A histidine on one of the target's helices sits in the middle of this binding site, with nonpolar side chains on one side and charged ones on the other. The target is a DUF982 domain-containing protein from Hyphomicrobiales, and the binder is a nanobody. Nothing here is measured: every structure and every effect on binding is a computed prediction.

Target sequence: MQQQDRPEASQIVWLTPVDLHIEGQGHRILRGPCDALCYLVHEWSSIHGLYYERAKQSCIEALHHTRCAEEARRDVLSAVEHSADQTSH

Starting nanobody: QVQLVESGGGLVQAGGSLRLSCAASGSDFILISMGWYRQAPGKQRDFLAVITFGGSTNYADSVKGRFTISRDNAKNTAYLQMNSLKVEDTAVYYCAALTLEDLDKLYWGQGTQVTVSS

Predicted structure:
């Protein structure tokens, strides 16, 4: 029973997209927790610290409708900010 | 629950092109995204490209402009078109997928060897 429907979870969007400025690549736009989770699992190159794990879990919970999508947005921003601070110094 | 099979690897001369395919099969899965990675001997597995179900793409700097990821949703298949190949592109290439049913991990294929000769 194979289902290839567009997942409702991928339609969850934030009021304001996250706009990541990645040196050498311009802007990476994350429209919601699905985009963010894809970024965290495929493209993340930094250490998987506590902020990373929290952001990942929050995105998963938002996609399952057990956490507010805007809370997941905040957690993603925190993970990015702490990763950039560590790498910039 | 889902299996990924890469194909299209082989030997190619530098400057040449190669197209890799990754077919997903199984039961009761919904693809969120598919990605391509590579691992050269003695190195870590490196991210190359990702495509989401909606068609958004992103690339590692090292392959941007030379590699193109695409997908065929009806076939649950992702493709990696590799142009202007260099000896340093020699590696085992892996496909990965994120599914709605198992959002906390990636599924991996067994890999396909690409060898670029000068």
């Amino acid at each position: 029973m194979q289902q290839q429907d567009r997942p409702e979870a991928s339609q969850i969007v934030w009021l304001t997209p996250v706009d990541l400025h990645i040196e050498g690549q311009g802007h990476r736009i994350l429209r919601g927790p699905c985009d963010a989770l894809c970024y965290l699992v495929h493209e993340w190159s930094s250490i998987h610290g506590l902020y990373y794990e929290r952001a990942k879990q929050s995105c998963i919970e938002a996609l399952h409708h057990t956490r507010c999508a805007e809370e997941a947005r905040r957690d993603v921003l925190s993970a990015v900010e702490h990763s950039a601070d560590q790498t910039s110094h | 629950q889902v299996q990924l099979v890469e194909s299209g690897g082989g030997l190619v001369q530098a400057g040449g092109s190669l197209r890799l395919s990754c077919a997903a099969s199984g039961s009761d899965f919904i693809l969120i995204s598919m990605g391509w990675y590579r691992q050269a001997p003695g190195k870590q597995r490196d991210f190359l490209a990702v495509i989401t179900f909606g068609g958004s793409t992103n690339y590692a700097d090292s392959v941007k402009g030379r590699f193109t990821i695409s997908r065929d949703n009806a076939k649950n298949t992702a493709y990696l078109q590799m142009n202007s190949l260099k000896v340093e592109d020699t590696a085992v290439y892996y496909c990965a997928a994120l599914t709605l049913e198992d959002l906390d991990k990636l599924y991996w294929g067994q890999g396909t060897q690409v060898t670029v000769s000068s």

Residues are numbered sequentially along each chain, not by an antibody scheme. The histidine is the target's His42. The nanobody hydrogen-bonds to it through Ser33 and Tyr37 and surrounds it with Phe47, Val50 and Leu106. All mutations are in the nanobody, and each mutant is compared with the parent, meaning the best design so far.

What does L98G do? Leu98, in CDR3, lies against the target's Leu37, Cys38 and Val41.

Prediction: The mutant is less likely to bind, by the model, and the parent stays. No reliable binding pose emerges. Glycine probably leaves this nonpolar patch uncovered and may also loosen the loop.

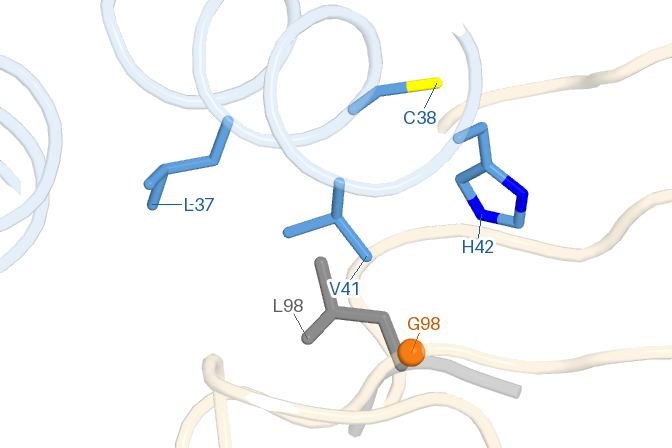
L98G beside target Leu37, Cys38, Val41 and His42, with the old side chain in gray, the new in orange and target residues in blue. Each close-up shows one of several predicted models, with close polar atoms joined by dashes; a bond that most other predictions lack is treated as absent in the text.

How does D28Y+I32T+V50K fare? In CDR1, Asp28 has no lasting contact and Ile32 rests on the target's Pro7. Val50, in CDR2, meets the target's His42 and Glu43.

Prediction: It scores far below the parent and is dropped. The model cannot place it with confidence. A long, charged lysine may fit poorly beside His42, and threonine offers Pro7 less nonpolar surface, but no single mutation can be blamed.

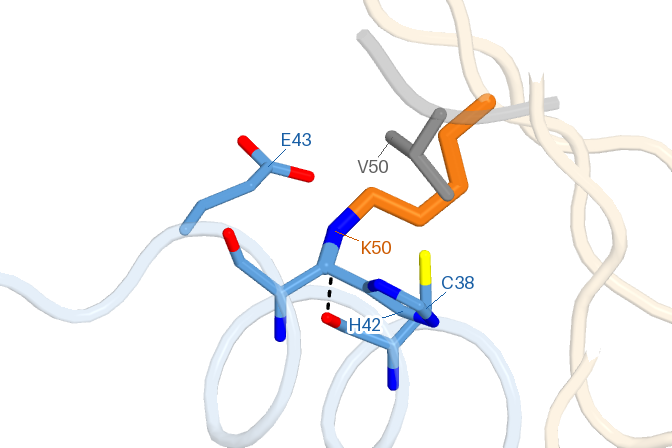
V50K with target Cys38, His42 and Glu43.

What happens with L103R? Leu103, in CDR3, nestles among the target's Leu37, Ile60, Leu63 and His64.

Prediction: Predicted binding is much weaker, so leucine remains. The complex has no dependable pose. Arginine would bring a charge into a largely hydrophobic hollow, where shedding its water is probably costly.

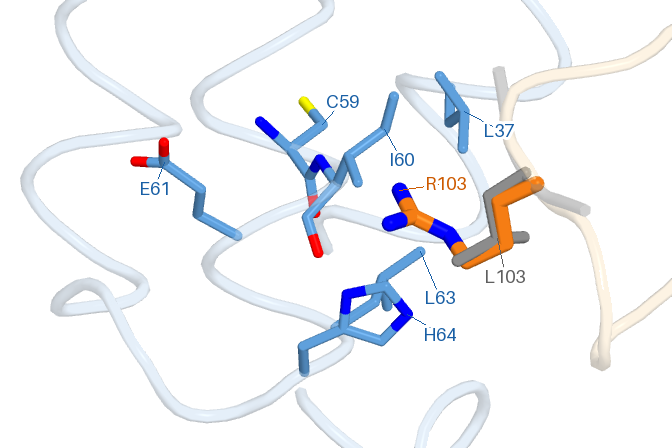
L103R laid onto the parent's pose, among target Leu37, Ile60, Leu63 and His64.

What about D28T+F29S+S56T? Asp28 and CDR2's Ser56 make no consistent contact, while Phe29, in CDR1, grazes the target's Gln3.

Prediction: The set is predicted to be harmless, but brings no gain and is not kept. Thr28 and Ser29 stay clear of the target, and Thr56 only brushes its Arg31. These side chains seem too peripheral to matter much.

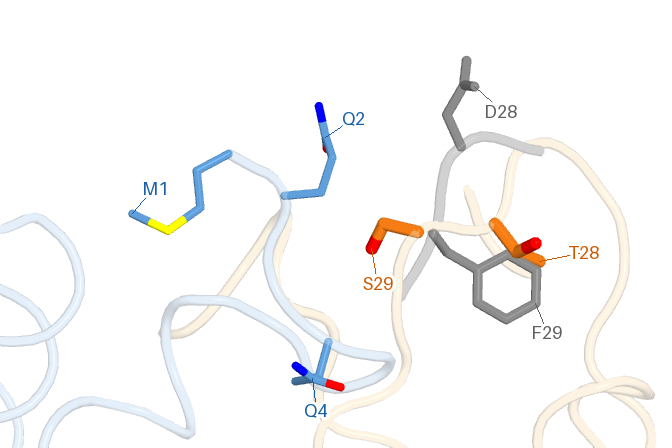
F29S and D28T near target Met1, Gln2 and Gln4.

Does G26H change anything? Gly26 sits at the start of CDR1 and has no steady hold on the target.

Prediction: The mutant scores above the parent and takes its place. His26 does not engage the target either, so contacts do not explain the gain. An effect on the loop's shape is one possibility.

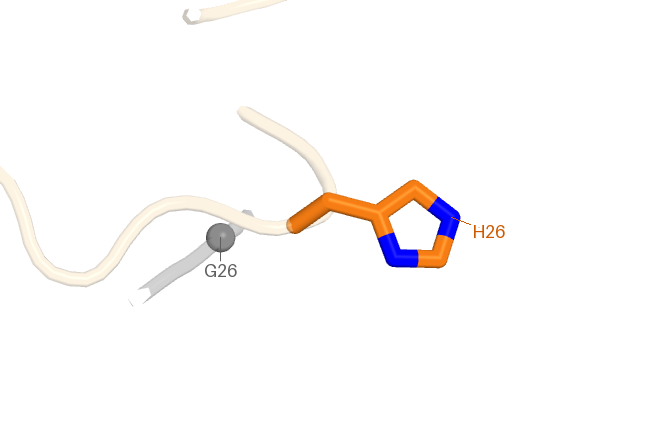
G26H, with no target residue near enough to draw.

What is the effect of F53P? Phe53, in CDR2, leans on the target's Pro7.

Prediction: By the model, this mutant is far less likely to bind, and it is set aside. No convincing pose is found. Proline removes the aromatic ring and constrains the backbone, and either change could unsettle this part of the interface.

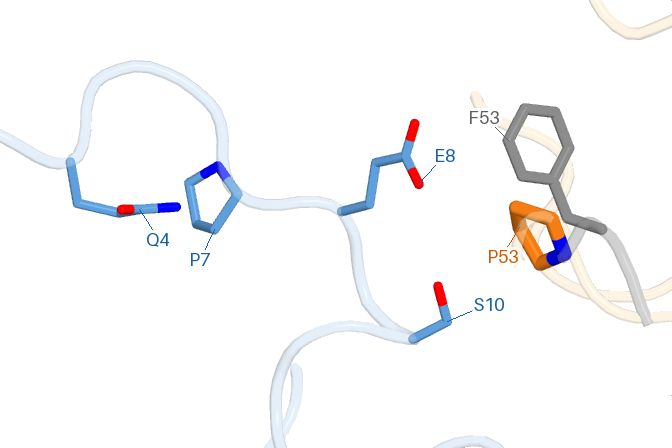
F53P near target Gln4, Pro7, Glu8 and Ser10.

How does L103F compare? Leu103 still occupies the hollow formed by the target's Leu37, Ile60, Leu63 and His64.

Prediction: It falls far below the parent, which is retained. The model again settles on no trustworthy pose. Phenylalanine is hydrophobic, so the hollow appears to select for shape too, favoring a branched side chain over a larger, flat ring.

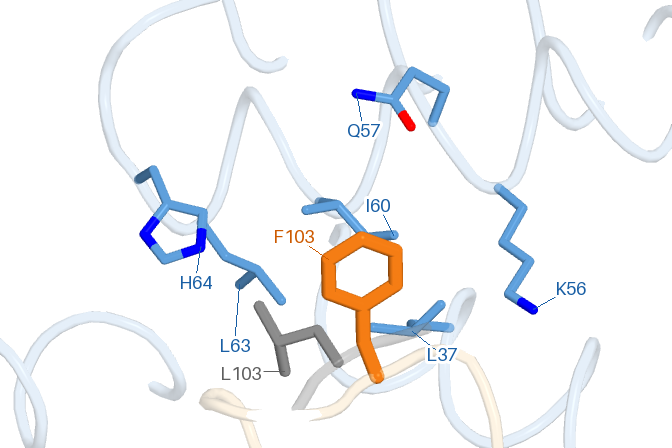
L103F with target Leu37, Ile60, Leu63 and His64.

And F53L? The ring of Phe53 contacts the target's Pro7.

Prediction: Predicted binding is weaker, though the loss is smaller than with proline, and Phe53 stays. Leu53 loses Pro7 and only skims the target's Arg6 and Ser10. Both replacements suggest that the ring matters here, as aromatic faces often stack well against proline.

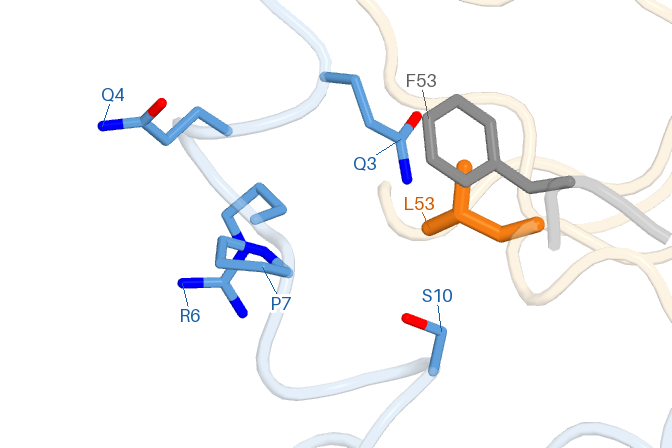
F53L near target Arg6, Pro7 and Ser10.

What comes of D28S+T52Y+A96S? Asp28 is out of contact. Thr52, in CDR2, lightly touches the target's Asp35 and Cys38, and Ala96, at the base of CDR3, just reaches its His42.

Prediction: The combination is predicted to be harmful and is discarded. Ser28 makes no contact, but Tyr52 hydrogen-bonds to the target's Arg28 and Glu43 and lies against its Arg28, Asp35 and Cys38. Ser96 adds a hydrogen bond to His42, while the nanobody's Phe47 loses its contact with that histidine. The new interactions may come at the expense of the existing fit, though the mutations cannot be judged separately.

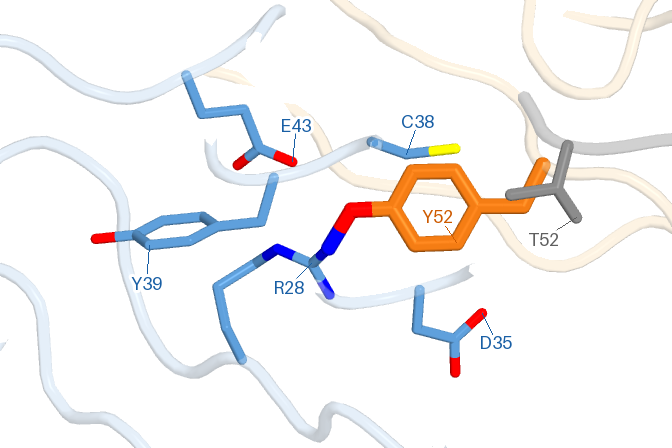
T52Y among target Arg28, Asp35, Cys38, Tyr39 and Glu43.

What does L100W do? Leu100, in CDR3, makes only glancing contact with the target's Ala9.

Prediction: Predicted binding is stronger, and this mutant becomes the parent. Trp100 spreads across the target's Arg6, Ala9, Leu63 and His64. The broad indole probably covers surface that leucine cannot reach, bridging the target's N-terminal region and the helix that carries Leu63.

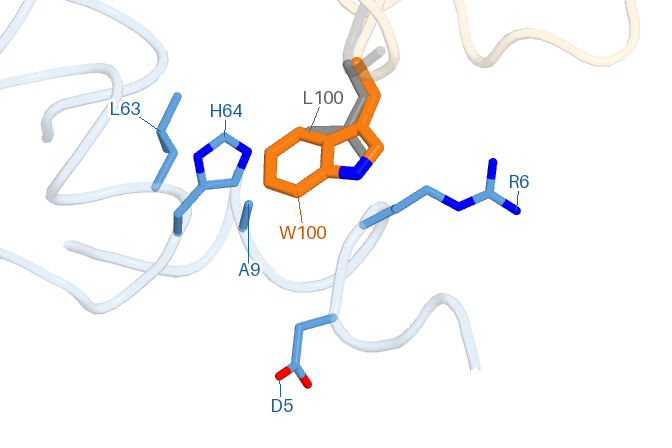
L100W with target Arg6, Ala9, Leu63 and His64.

How does L103F behave with Trp100 nearby? In this parent, Leu103 contacts the target's Leu37, Ile60 and Leu63.

Prediction: The mutation is predicted to be very harmful and is not adopted. This time Phe103 is seen against the same residues and the target's His64 as well. The contacts alone do not account for the loss, but the repeated result suggests that the ring fits the hollow poorly.

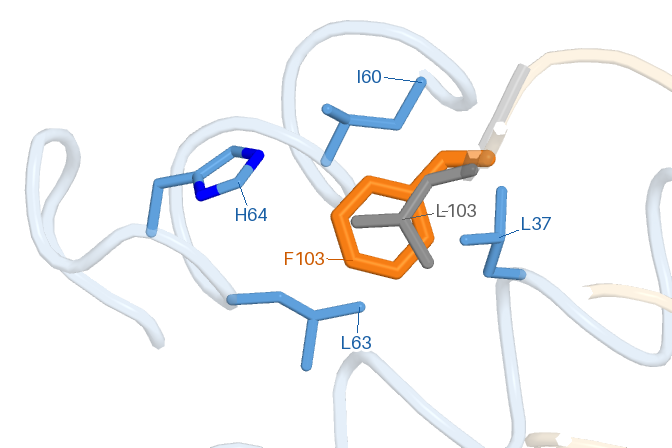
L103F in the Trp100 parent, beside target Leu37, Ile60, Leu63 and His64.

Does D28P make a difference? Asp28, in CDR1, has no regular partner on the target.

Prediction: The mutant scores level with the parent, which stays. Pro28 is also out of contact, although the nanobody's Tyr37 now rests against the target's His42. Position 28 seems to tolerate even a backbone constraint.

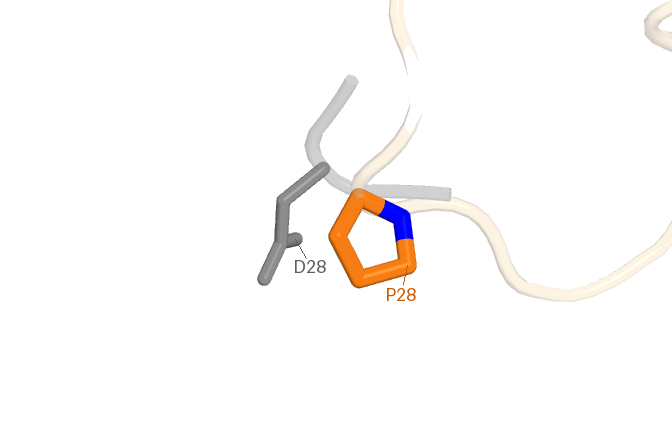
D28P, with no target residue within drawing range.

What follows from D104E? Asp104, in CDR3, hydrogen-bonds through its backbone to the target's Lys56.

Prediction: Predicted binding is essentially unchanged, so Asp104 is retained. Glu104 keeps the bond and reaches the target's Ile60, and the nanobody's Tyr37 again settles against His42. Because the bond comes from the backbone, a longer side chain may have little to add.

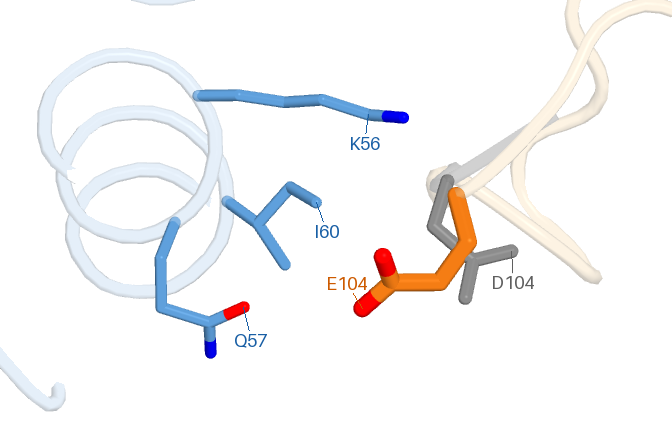
D104E near target Lys56, Gln57 and Ile60.

How does F29S+G54D+S56R turn out? Phe29 and CDR2's Gly54 have no persistent contacts in this parent, and Ser56 hydrogen-bonds to the target's Arg31.

Prediction: The mutant is more likely to bind, by the model, and all three mutations are carried forward. Ser29 stays out of contact. Asp54 forms a salt bridge with the target's Arg31. Arg56 forms one with the target's Asp35 and lies along Arg31, although this brings it close to the positive charges of the target's Arg28 and Arg31. The paired charges plausibly outweigh that repulsion, but no mutant isolates their contributions.

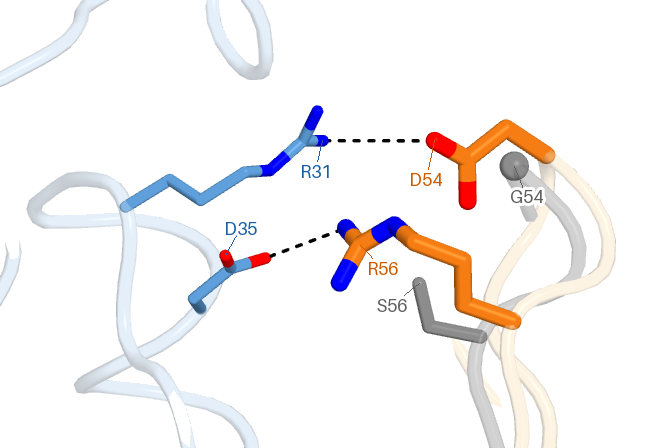
S56R and G54D with target Arg31 and Asp35.

What about L106V? Leu106, in CDR3, covers the target's Val41 and His42.

Prediction: Predicted binding is far weaker, and the parent stands. Val106 still meets Val41 but no longer reaches His42. The shorter side chain probably leaves a gap beside the central histidine.

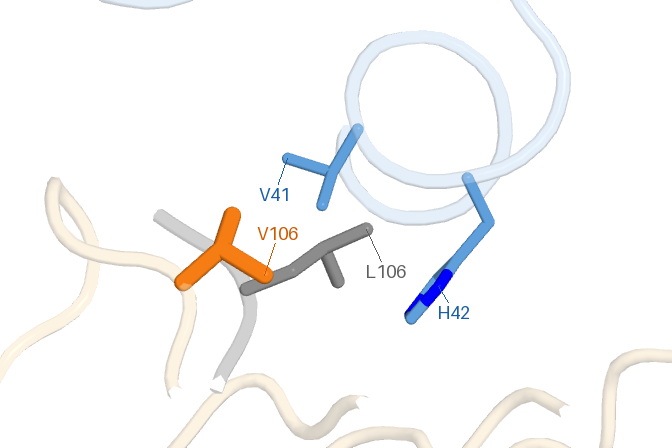
L106V beside target Val41 and His42.

What is the result of G35N? Gly35, at the end of CDR1, makes only faint contact with the target's His42.

Prediction: This mutant lands far below the parent and is not kept. Asn35 both hydrogen-bonds to His42 and presses against it. The likely trouble is crowding, since the absence of a side chain at position 35 may be what gives the histidine room.

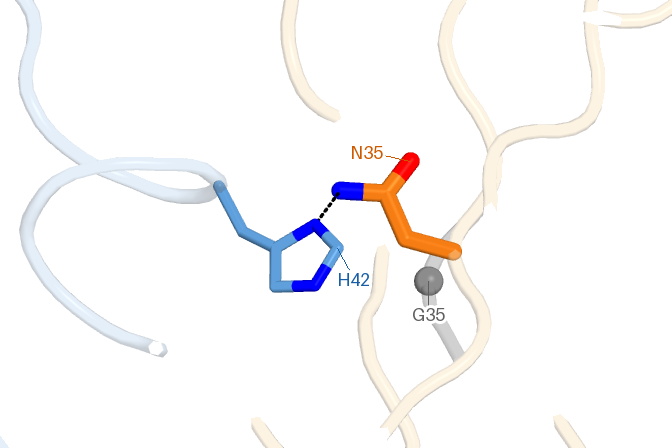
G35N next to target His42.

How does D104Y fare? Asp104 is linked to the target's Lys56 by its backbone.

Prediction: It is about as likely to bind as the parent, by the model, and Asp104 stays. Tyr104 preserves the backbone bond, hydrogen-bonds to the target's Gln57 and lies over Gln57 and Ile60. As with glutamate, the added contacts bring no gain, which suggests that side-chain identity and charge matter little here.

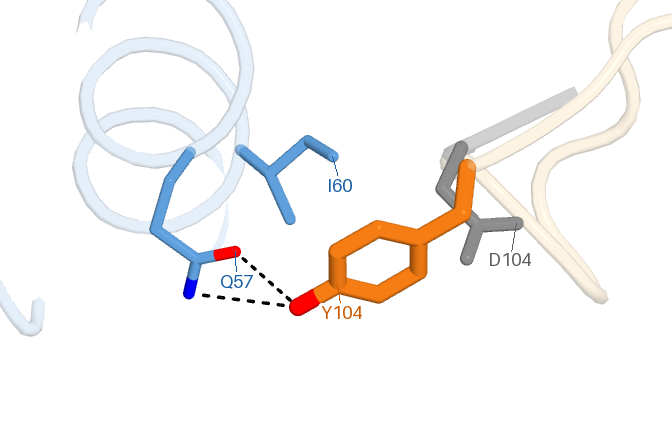
D104Y with target Gln57 and Ile60.

What happens with N58L+W100L+L106V? Asn58, in CDR2, hydrogen-bonds to the target's Gln25 and Glu43 and contacts its Arg28. Trp100 covers the target's Ala9, Leu63 and His64, and Leu106 its Val41 and His42.

Prediction: Together they are predicted to be very harmful, and the parent is kept. No credible pose remains. L106V is already costly alone, and W100L undoes an earlier gain. Leu58 cannot make asparagine's side-chain hydrogen bonds, but its share of the loss is unknown.

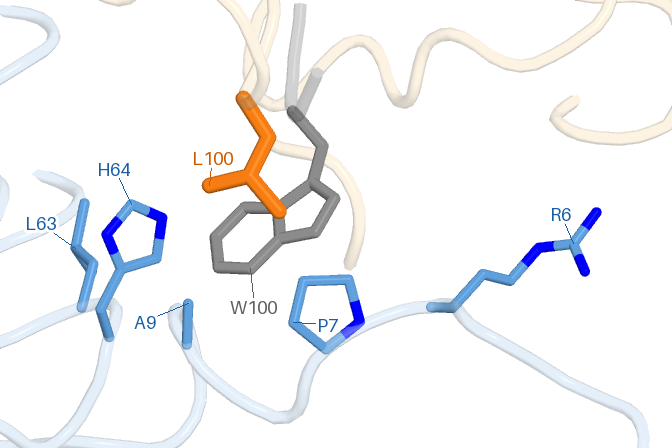
W100L near target Arg6, Pro7, Ala9, Leu63 and His64.

The best design overall carries G26H+F29S+G54D+S56R+L100W. It scores far above the starting nanobody, and its interface is modelled with confidence.

Final nanobody: QVQLVESGGGLVQAGGSLRLSCAASHSDSILISMGWYRQAPGKQRDFLAVITFDGRTNYADSVKGRFTISRDNAKNTAYLQMNSLKVEDTAVYYCAALTWEDLDKLYWGQGTQVTVSS

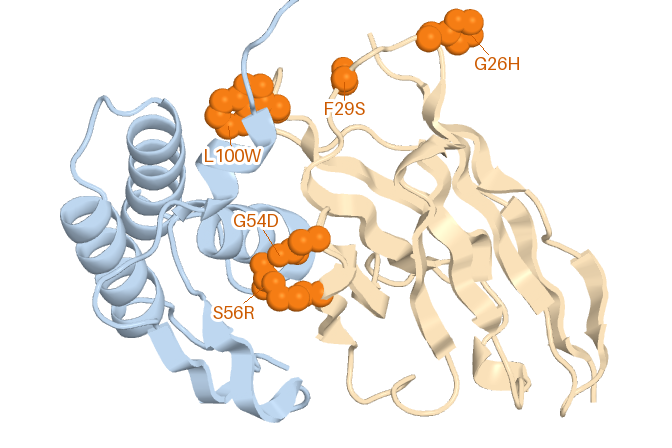
The final complex, with the target in pale blue, the nanobody in pale orange and side chains that differ from the start as orange spheres.

The predictions favor a close, uncrowded fit around the target's His42. The nanobody's Ser33 and Tyr37 supply hydrogen bonds, Phe47, Val50 and Leu106 supply nonpolar walls, and Gly35 appears to leave space. On the hydrophobic side, they favor Leu98 over the target's Leu37, Cys38 and Val41, and Leu103 in the hollow by its Ile60 and Leu63. Aromatic rings are preferred at nanobody position 100, where tryptophan spans the target's Ala9, Leu63 and His64, and at 53, near its Pro7.

On the polar side, the favored design sets Asp54 and Arg56 against the target's Arg31 and Asp35, a gain seen only as part of a group, and keeps Asn58 bonded to the target's Gln25 and Glu43. Nanobody positions 28 and 104 look tolerant, and His26 is favored for reasons the contacts do not reveal. The predictions argue against shortening Leu98 or Leu106, putting a charge or a ring at 103, removing the ring at 53, and crowding His42, even to gain a hydrogen bond.